# Mutational analysis of an antibody Fv against an ArsR-type domain

Target, an HTH arsR-type domain-containing protein: MKENLELLKAMADETRFTILDFLLDGEKCVCEIFPYVKRTQSTVSIHLGNLEDAGVLESRRDGKKIFYRIKDKRVFDVFKALGFSKGKILKQSCCCEK

Starting Fv, with heavy and light chains each numbered sequentially: VH: QVQLQQSGAEVKKPGESLKISCKGSGYDFSISIIGWVRQMPGKGLEWMGIILPFTSNTRYSPSFQGQVTISADKSISTAYMQWSSLKASDTAMYYCARHGTNIYDSSTKKTSYSGPIWGQGTMVTVSS VL: DIQMTQSPSTLSASVGDRVTITCRASQSISSLLAWYQQKPGKAPKLLIYQASKLQSGVPSRFSGSESGTEFTLTISSLQPDDFATYYCQQRGSLPFTFGQGTKLEIK

Backbone model:
């Protein structure tokens, strides 16, 4: 189904995946997100926009702050499914182990 | 009941290794950001670092970068702090804490705050 | 790193007094400041988040305010339970630094 593929495409980026990981426990303002993501503020803003345009995130304005939260609840299901593989990032020395 | 239980007090000698634990219960550990705070005897609070729940990305205070390792094992809902070689200056109380966060209810258009949960602390004493 | 300059280091007051504790950030932190209360041998307890928002279960005599990079915790009428050490923490930029603390003592 195209909807499911678009969700996976929206999540399939190292920066967007890190943003989503930071948002799993609740909404954050953009100012809180910038320190956690090792990219320029303009790049992070583009990724946030892409996630919002894809319906993965939604935003609200509160004064001069913009808050983002996960809108598509299937994000949690994807993260749960990947949880068995989320352990430490290991340097690959061989590709073929179970 | 939501809580973080930390491992018991430690008495160590300089040069020894140590790994202390912080186990969460009563909430979904797999989505929680866990932070660590040091308090030296009679001194103030010092932010040490955090670990993100799924990517396991860590962020350290520059004062602690390379001095400690923060890690987690989500299969047992546990975060860790580890020293490879303790110093006398590592003598302190160490707290873990689950990060507080805003919760937005789209049906009511209201925000609430899920406050931080703190562990009881682990006292580490390093003396010759 | 953002420096949090907290003052005073020690404050003596009597039950019923209005007390203020101040933190100054070395640069803008976008209202991302928390106030904690800590009693001896206990973990810190959150009082105020986002500079001025009262945490659930915290008495209304506690309030927070900000002006530019200066943040203030106010206790409108000090109670016996309020004698403790207070810390601010900024969360606007990593590392999320604390102020050095203010010990509030009975006069």
């Amino acid at each position: 189904m195209k909807e499911n593929l678009e969700l996976l495409k929206a999540m399939a980026d190292e920066t967007r995946f890190t943003i989503l990981d930071f948002l799993l426990d609740g909404e954050k303002c953009v100012c809180e997100i910038f320190p956690y993501v090792k990219r320029t503020q303009s790049t992070v803003s583009i990724h946030l926009g892409n996630l919002e345009d894809a319906g993965v995130l939604e935003s609200r304005r509160d004064g001069k702050k913009i808050f983002y939260r996960i809108k598509d609840k299937r994000v949690f299901d994807v993260f749960k499914a990947l949880g068995f593989s989320k352990g430490k990032i290991l340097k690959q020395s061989c590709c073929c182990e179970k | 009941q939501v809580q973080l239980q930390q491992s018991g007090a430690e008495v160590k000698k300089p040069g020894e290794s140590l790994k202390i634990s912080c186990k969460g219960s009563g909430y979904d550990f797999s989505i929680s950001i866990i932070g660590w705070v040091r308090q030296m005897p009679g001194k103030g609070l010092e932010w040490m670092g955090i670990i993100l729940p799924f990517t396991s990305n860590t962020r350290y205070s520059p004062s602690f970068q390379g001095q400690v390792t923060i890690s987690a094992d989500k299969s047992i809902s546990t975060a860790y702090m580890q020293w490879s070689s303790l110093k006398a200056s590592d003598t302190a109380m160490y707290y873990c804490a689950r990060h507080g966060t805003n919760i937005y209810d789209s049906s009511t258009k209201k925000t609430s705050y899920s406050g931080p949960i703190w562990g009881q602390g682990t006292m580490v004493t390093v003396s010759s | 790193d953002i420096q949090m300059t907290q003052s005073p280091s020690t404050l003596s007051a009597s039950v019923g007094d209005r007390v203020t504790i101040t933190c100054r950030a070395s640069q803008s932190i976008s209202s991302l400041l928390a106030w904690y209360q800590q009693k001896p041998g206990k973990a810190p307890k959150l009082l105020i988040y986002q500079a001025s928002k009262l945490q659930s279960g915290v008495p209304s005599r506690f309030s927070g305010s900000e002006s530019g990079t200066e943040f203030t915790l106010t206790i409108s009428s000090l109670q016996p339970d309020d004698f403790a050490t207070y810390y601010c923490q900024q969360r606007g930029s990593l590392p999320f630094t604390f102020g050095q603390g203010t010990k509030l003592e009975i006069k």

All structures and outcomes below are computed predictions, not laboratory measurements.

## Variant 1

The first variant combined heavy Thr101→Ala, light Leu32→Met and light Arg91→Gln. Thr101 had packed against target Asp25 and Gly26 and hydrogen-bonded to Lys28, Leu32 had contacted target Cys31 and Glu32, and Arg91 had no steady partner.

Predicted affinity was lower than for the starting design. Met32 kept leucine's contacts and Gln91 grazed target Glu32, but Ala101 retained only target Asp25. Removing the threonine hydroxyl may have contributed, although contacts also shifted elsewhere.

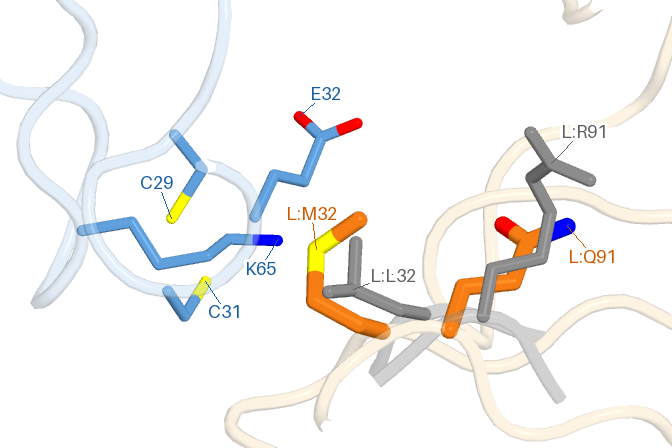
Light Leu32→Met and Arg91→Gln near target Cys31, Glu32 and Lys65, with old side chains gray, new ones orange and target residues blue. Dashes in these pictures mark polar contacts in a single prediction; the text goes by what most predictions agree on, which may be fewer bonds.

## Variant 2

Heavy Ile103→Tyr and light Ser31→Trp replaced peripheral residues that had brushed target Asp25 and Gly26, and target Lys65, respectively.

The pair was predicted to be strongly deleterious. No reliable binding arrangement emerged, possibly because one of the large rings lacked room.

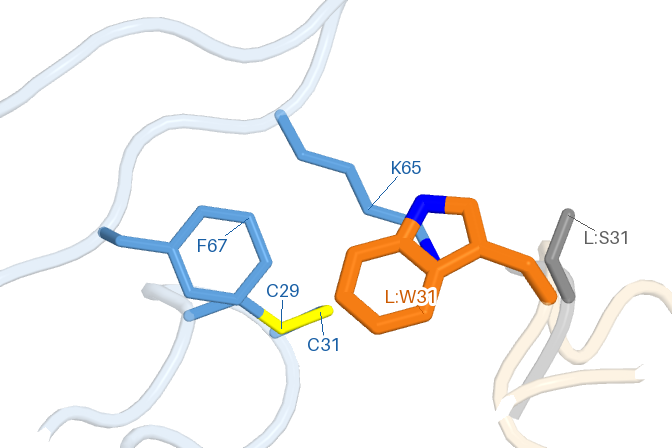
Light Ser31→Trp, overlaid on the earlier pose, near target Cys31, Lys65 and Phe67.

## Variant 3

Heavy Asn57→His and Arg59→Thr both lay in CDR-H2. Asn57 had grazed target Thr18, while Arg59 had hydrogen-bonded to the backbone of target Tyr36 and rested against the like-charged Lys38.

Predicted affinity was much lower, and the complex could not be modelled with confidence. Threonine was probably too short to replace arginine's hydrogen bond, though the histidine may also have mattered.

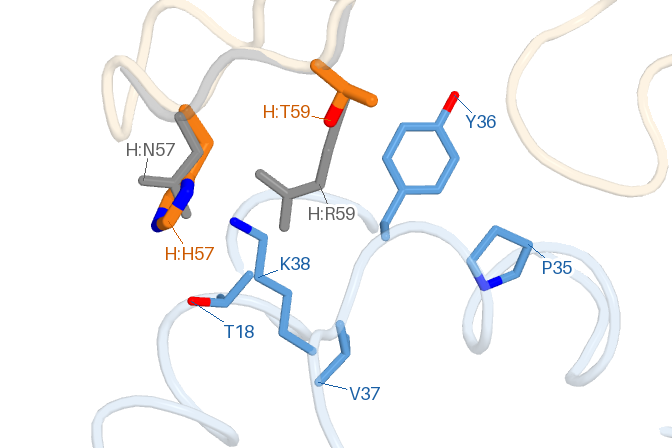
Heavy Arg59→Thr and Asn57→His, overlaid on the earlier pose, near target Thr18, Tyr36 and Lys38.

## Variant 4

Heavy Ile33→Thr was paired with light Phe96→Asp. The original residues had packed against target Phe22 and Tyr36, respectively.

This combination was computed to be highly unfavorable and left the binding mode uncertain. Both mutations put a more polar group beside an aromatic ring, which likely weakened hydrophobic packing.

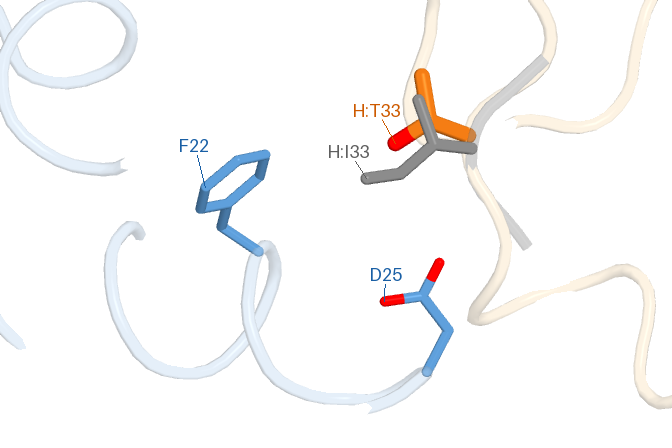
Heavy Ile33→Thr, overlaid on the earlier pose, near target Phe22 and Asp25.

## Variant 5

Heavy Thr111→Ser accompanied light Leu94→Ile. Thr111 had hydrogen-bonded to target Arg60, and Leu94 had rested on target Pro35.

Predicted affinity was higher, and this variant replaced the starting design as the best design so far. Ser111 hydrogen-bonded to both target Glu27 and Arg60, while Ile94 shifted to target Tyr36. Losing a methyl group may have freed the hydroxyl to reach both charged residues, but neither mutation was tested alone.

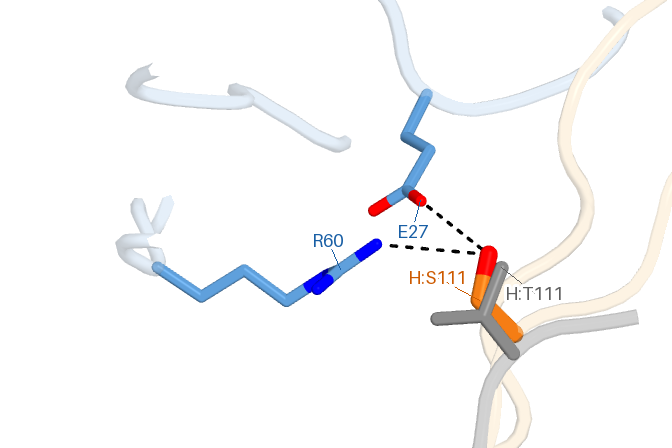
Heavy Thr111→Ser with target Glu27 and Arg60.

## Variant 6

Heavy Arg59→Leu was combined with light Ser93→Thr. Arg59 had contacted the target's Tyr36 backbone and Lys38, whereas Ser93 had only skimmed target Pro35.

Predicted affinity fell far below that of variant 5, with no dependable model of the complex. Leucine removed the positive charge beside target Lys38 but could not donate a side-chain hydrogen bond, which may have been the greater loss.

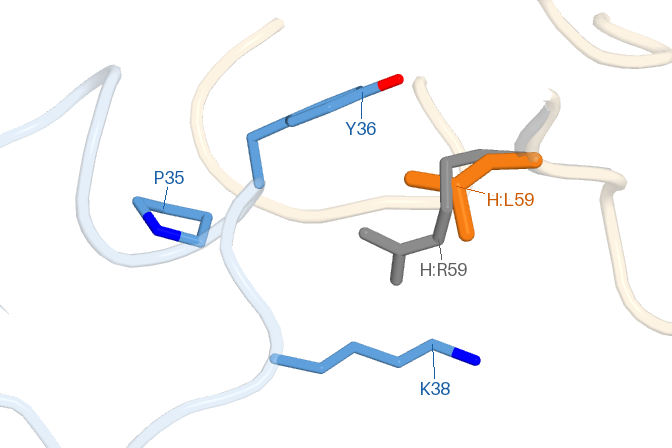
Heavy Arg59→Leu, overlaid on the earlier pose, near target Pro35, Tyr36 and Lys38.

## Variant 7

This variant carried heavy Phe54→His, heavy Ser111→Glu and light Ser30→Val. Phe54 had packed against target Leu24, Phe79 and Gly83, its backbone bonding to Asp21. Ser111 had bonded to target Glu27 and Arg60. Ser30 had touched target Cys31, its backbone bonding to Lys65.

The set was predicted to be severely deleterious, and the Fv could not be placed reliably. Plausible causes included a polar histidine in a hydrophobic patch and repulsion between the new glutamate and target Glu27.

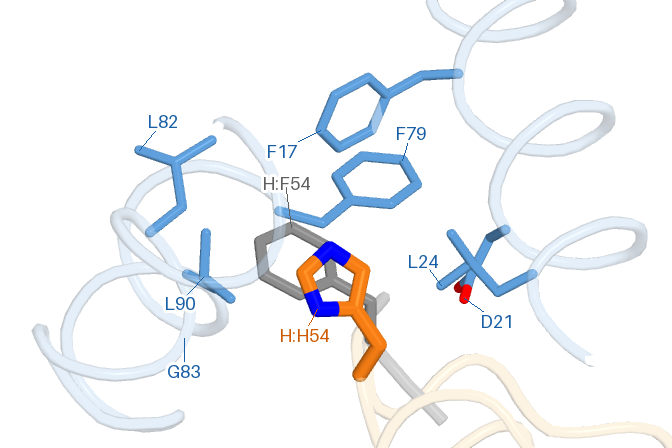
Heavy Phe54→His, overlaid on the earlier pose, near target Asp21, Leu24, Phe79 and Gly83.

## Variant 8

Light Ser30→Thr and Gly92→Asp altered residues near target Cys31. Ser30 had packed against it and made a backbone hydrogen bond to target Lys65, while Gly92 had lightly touched target Cys31 and Pro35.

The mutations were computed to be unfavorable. Thr30 kept the packing but not the bond, and Asp92 remained peripheral. A new carboxylate without a partner may have been costly, though the cause was not isolated.

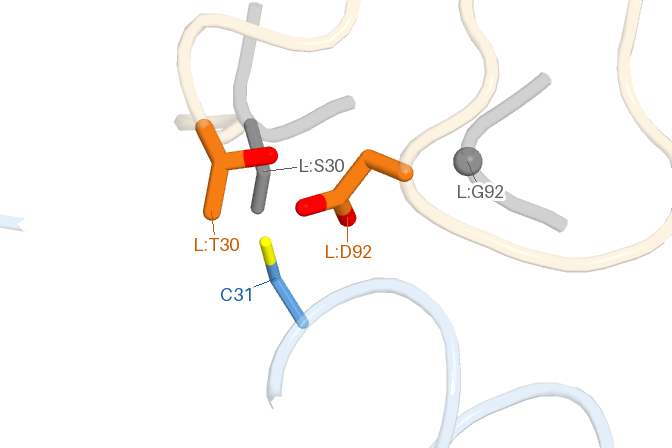
Light Ser30→Thr and Gly92→Asp near target Cys31.

## Variant 9

Heavy Pro53→Val was introduced with heavy Ser112→Thr. Pro53 had packed against target Asp21, and Ser112 had no consistent contact.

The pair was predicted to be beneficial and became the best design so far. Neither new residue steadily touched the target. Heavy Phe54 and Thr55 lost their backbone bonds to target Asp21, and heavy Ile33 replaced Ile31 against target Asp25. These contacts did not explain the gain, although removing proline may have let CDR-H2 settle differently.

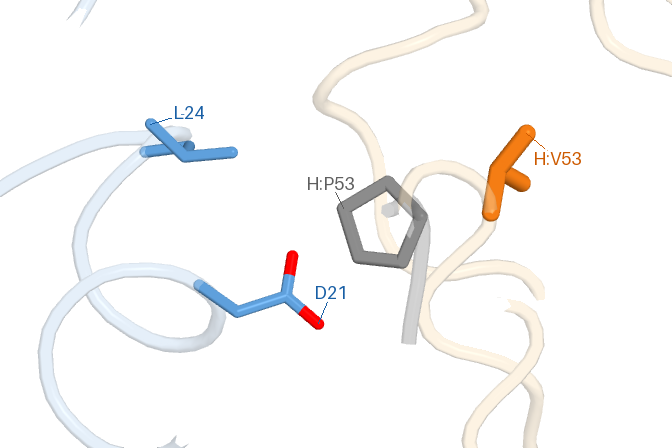
Heavy Pro53→Val near target Asp21 and Leu24.

## Variant 10

Light Ser30→Ala and Leu32→Phe changed CDR-L1, where both residues had packed against target Cys31. Ser30 had also bonded to target Lys65, and Leu32 had touched target Glu32.

Relative to variant 9, predicted affinity was far lower. The Fv adopted a different pose, with Ala30 on target Lys9 and Phe32 against target Ala10, Arg16 and Asn50. The ring may have fitted poorly at the original site.

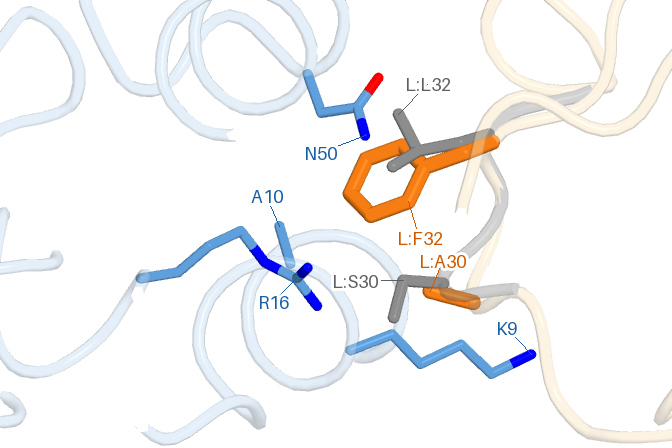
Light Leu32→Phe and Ser30→Ala, with the old binder overlaid on the new pose, near target Lys9, Ala10, Arg16 and Asn50.

## Variant 11

Heavy Asp28→Trp and Ser111→Tyr introduced aromatic side chains. Asp28 had lacked a steady partner, and Ser111 had hydrogen-bonded to target Glu27.

The result was computed to be strongly unfavorable. Trp28 reached target Lys80, and Tyr111 packed against target Glu27 and Arg69, bonding to the latter. However, the bond to Glu27 disappeared and heavy Tyr104 lost target Arg69, suggesting that the larger side chain at 111 displaced useful interactions.

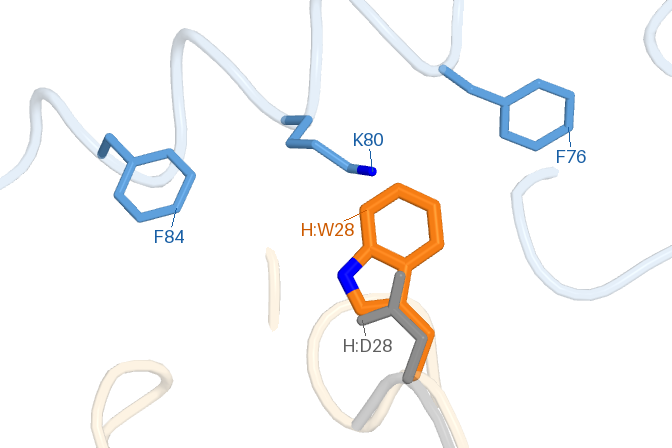
Heavy Asp28→Trp near target Phe76, Lys80 and Phe84.

## Variant 12

Heavy Leu52→Pro was paired with heavy Arg59→Asn. Leu52 had packed against target Asp21, Phe22 and Tyr36, while Arg59 had contacted target Tyr36 and Lys38, bonding to the Tyr36 backbone.

Predicted affinity dropped sharply, and no pose was well supported. Proline may have distorted the loop and reduced packing, and asparagine probably lacked arginine's reach.

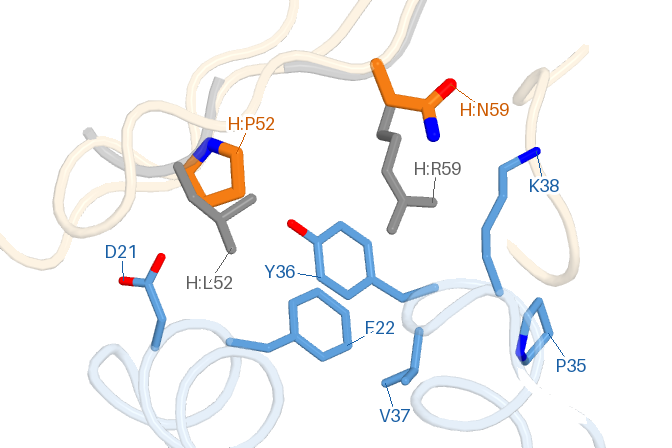
Heavy Arg59→Asn and Leu52→Pro, overlaid on the earlier pose, near target Asp21, Phe22, Tyr36 and Lys38.

## Variant 13

Heavy Phe54→Tyr came with light Ile94→Lys. Phe54 had sat among target Leu24, Phe79, Lys80 and Gly83, and Ile94 had contacted target Tyr36.

These mutations were predicted to be highly deleterious, leaving the interface unresolved. The hydrophobic patch may have accommodated a hydroxyl poorly, or the lysine may have been repelled by target Lys38.

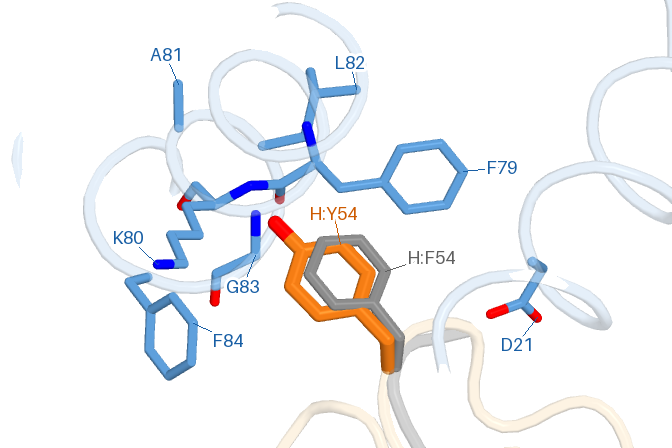
Heavy Phe54→Tyr, overlaid on the earlier pose, near target Asp21, Phe79, Lys80 and Gly83.

## Variant 14

Heavy Tyr104→Phe was combined with light Ser30→Asn. Tyr104 had rested on target Arg69, and Ser30 had contacted target Cys31 and Lys65.

Predicted affinity was much lower. Yet Asn30 preserved serine's contacts, including the backbone hydrogen bond, and Phe104 packed against both target Arg60 and Arg69. The contacts offered no explanation for the decline.

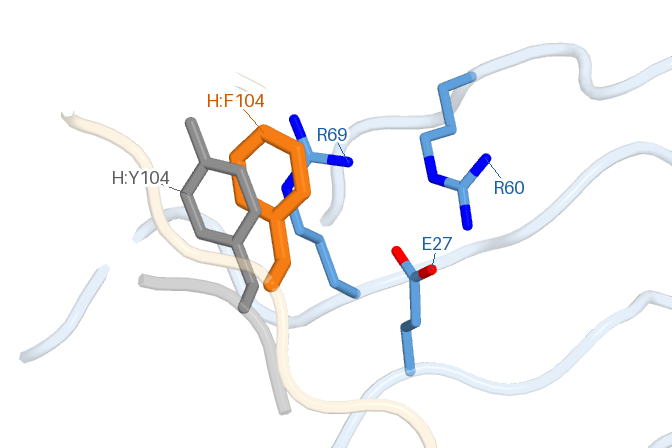
Heavy Tyr104→Phe near target Glu27, Arg60 and Arg69.

## Variant 15

Heavy Asp28→Val and light Ser30→Leu made two polar positions aliphatic. Asp28 had no persistent contact, whereas Ser30 had touched target Cys31 and bonded to Lys65.

The pair was computed to be very unfavorable and gave no trustworthy complex. The cause was unclear, although both replacements of Asp28 had now fared badly, hinting at an indirect role for that residue.

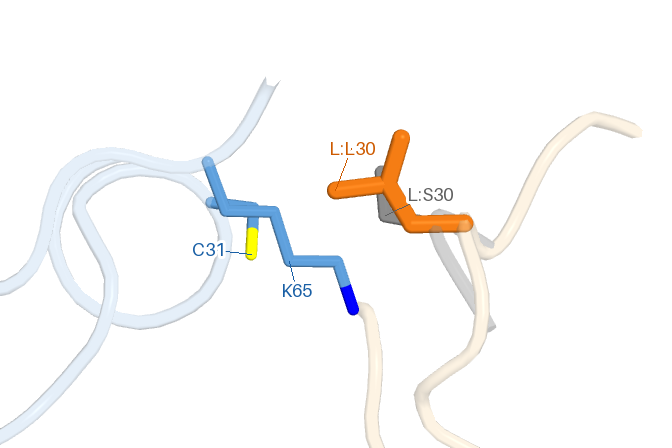
Light Ser30→Leu, overlaid on the earlier pose, near target Cys31 and Lys65.

## Variant 16

Heavy Arg59→Ile accompanied light Ser30→Tyr. Arg59 had hydrogen-bonded to the target's Tyr36 backbone and packed against Tyr36 and Lys38, while Ser30 had contacted target Cys31 and Lys65.

A large decrease in affinity was predicted. Ile59 kept only its packing on target Tyr36, and Tyr30 only that on target Cys31. As with the earlier replacements of Arg59, losing its long, hydrogen-bonding side chain was a likely cause.

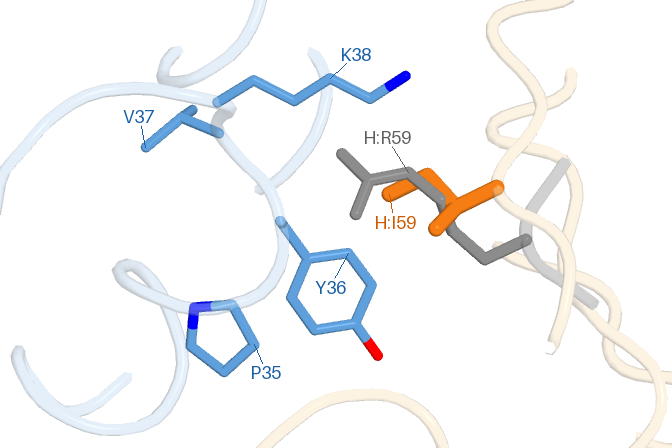
Heavy Arg59→Ile near target Pro35, Tyr36 and Lys38.

## Variant 17

Heavy Ile31→Tyr was combined with light Ser30→Tyr and Ser93→Gly. Ile31 had packed against target Leu24, Ser30 had contacted target Cys31 and Lys65, and Ser93 had grazed target Pro35.

The combination was predicted to be beneficial and was carried forward. Tyr31 spanned target Leu24 and Phe76, Tyr30 stayed on target Cys31 without the Lys65 bond, and Gly93 remained marginal. Heavy Phe54 and Thr55 gained target Phe84, heavy Asn57 bonded to target Asp21, and light Ile94 left target Tyr36.

Broader hydrophobic packing may explain the gain, though no mutation was isolated. Because Tyr30 was tolerated here, Arg59→Ile became the likelier cause of the decline in variant 16.

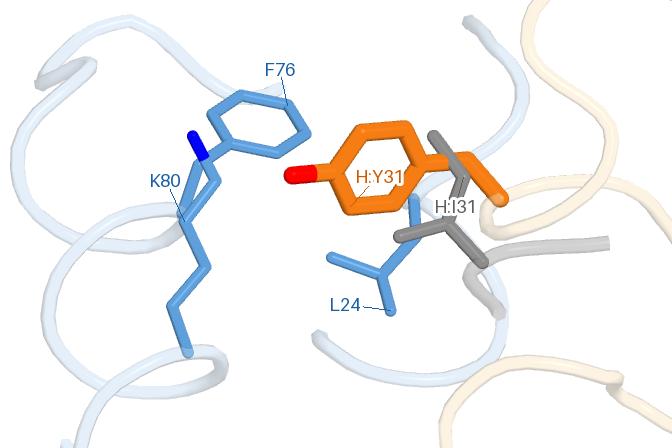
Heavy Ile31→Tyr near target Leu24, Phe76 and Lys80.

## The resulting design

Variant 17 was the best overall, with a confidently modelled interface and much higher predicted affinity than the starting Fv. It carried heavy Ile31→Tyr, Pro53→Val, Thr111→Ser and Ser112→Thr, and light Ser30→Tyr, Ser93→Gly and Leu94→Ile.

Final sequence: VH: QVQLQQSGAEVKKPGESLKISCKGSGYDFSYSIIGWVRQMPGKGLEWMGIILVFTSNTRYSPSFQGQVTISADKSISTAYMQWSSLKASDTAMYYCARHGTNIYDSSTKKSTYSGPIWGQGTMVTVSS VL: DIQMTQSPSTLSASVGDRVTITCRASQSIYSLLAWYQQKPGKAPKLLIYQASKLQSGVPSRFSGSESGTEFTLTISSLQPDDFATYYCQQRGGIPFTFGQGTKLEIK

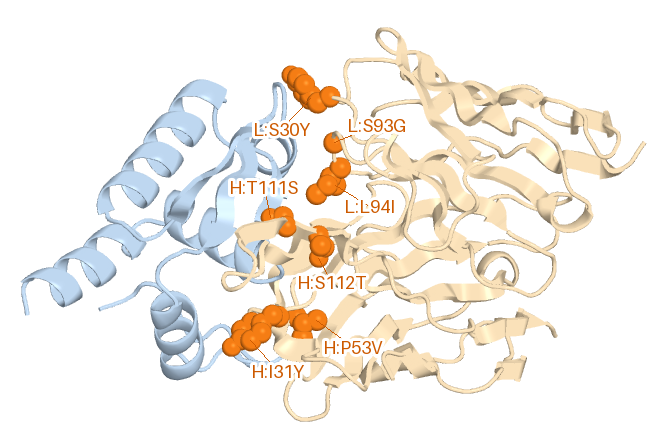
The final complex, with the target pale blue, the binder pale orange and side chains that differ from the start as orange spheres.

## What the predictions favored

Since mutations were always tested in combination, these preferences are inferences. The predictions favored aromatic residues at heavy 31 and 54 over the target's Leu24, Phe76, Phe79 and Phe84 patch, and aliphatic residues at heavy 33 and 52 against target Phe22. On the light chain, Leu32 covered target Cys31 and Glu32, with Tyr30 alongside.

Polar contacts surrounded this packing. Heavy Thr55 and Asn57 bonded to target Asp21, Thr101 to the target's Asp25 backbone, and Asn102 to the target's Glu27 backbone. A small hydroxyl side chain at heavy 111 suited target Glu27 and Arg60, next to heavy Tyr104 on target Arg69. Heavy Arg59 was favored at the target's Tyr36 backbone despite the nearby positive charge, as every variant replacing it fared far worse.

The predictions argued against shortening heavy Arg59, adding polarity at heavy 33 or 54, placing bulky or acidic side chains at heavy 111, and introducing charge at light 94 or 96. Additional contacts alone did not ensure higher predicted affinity.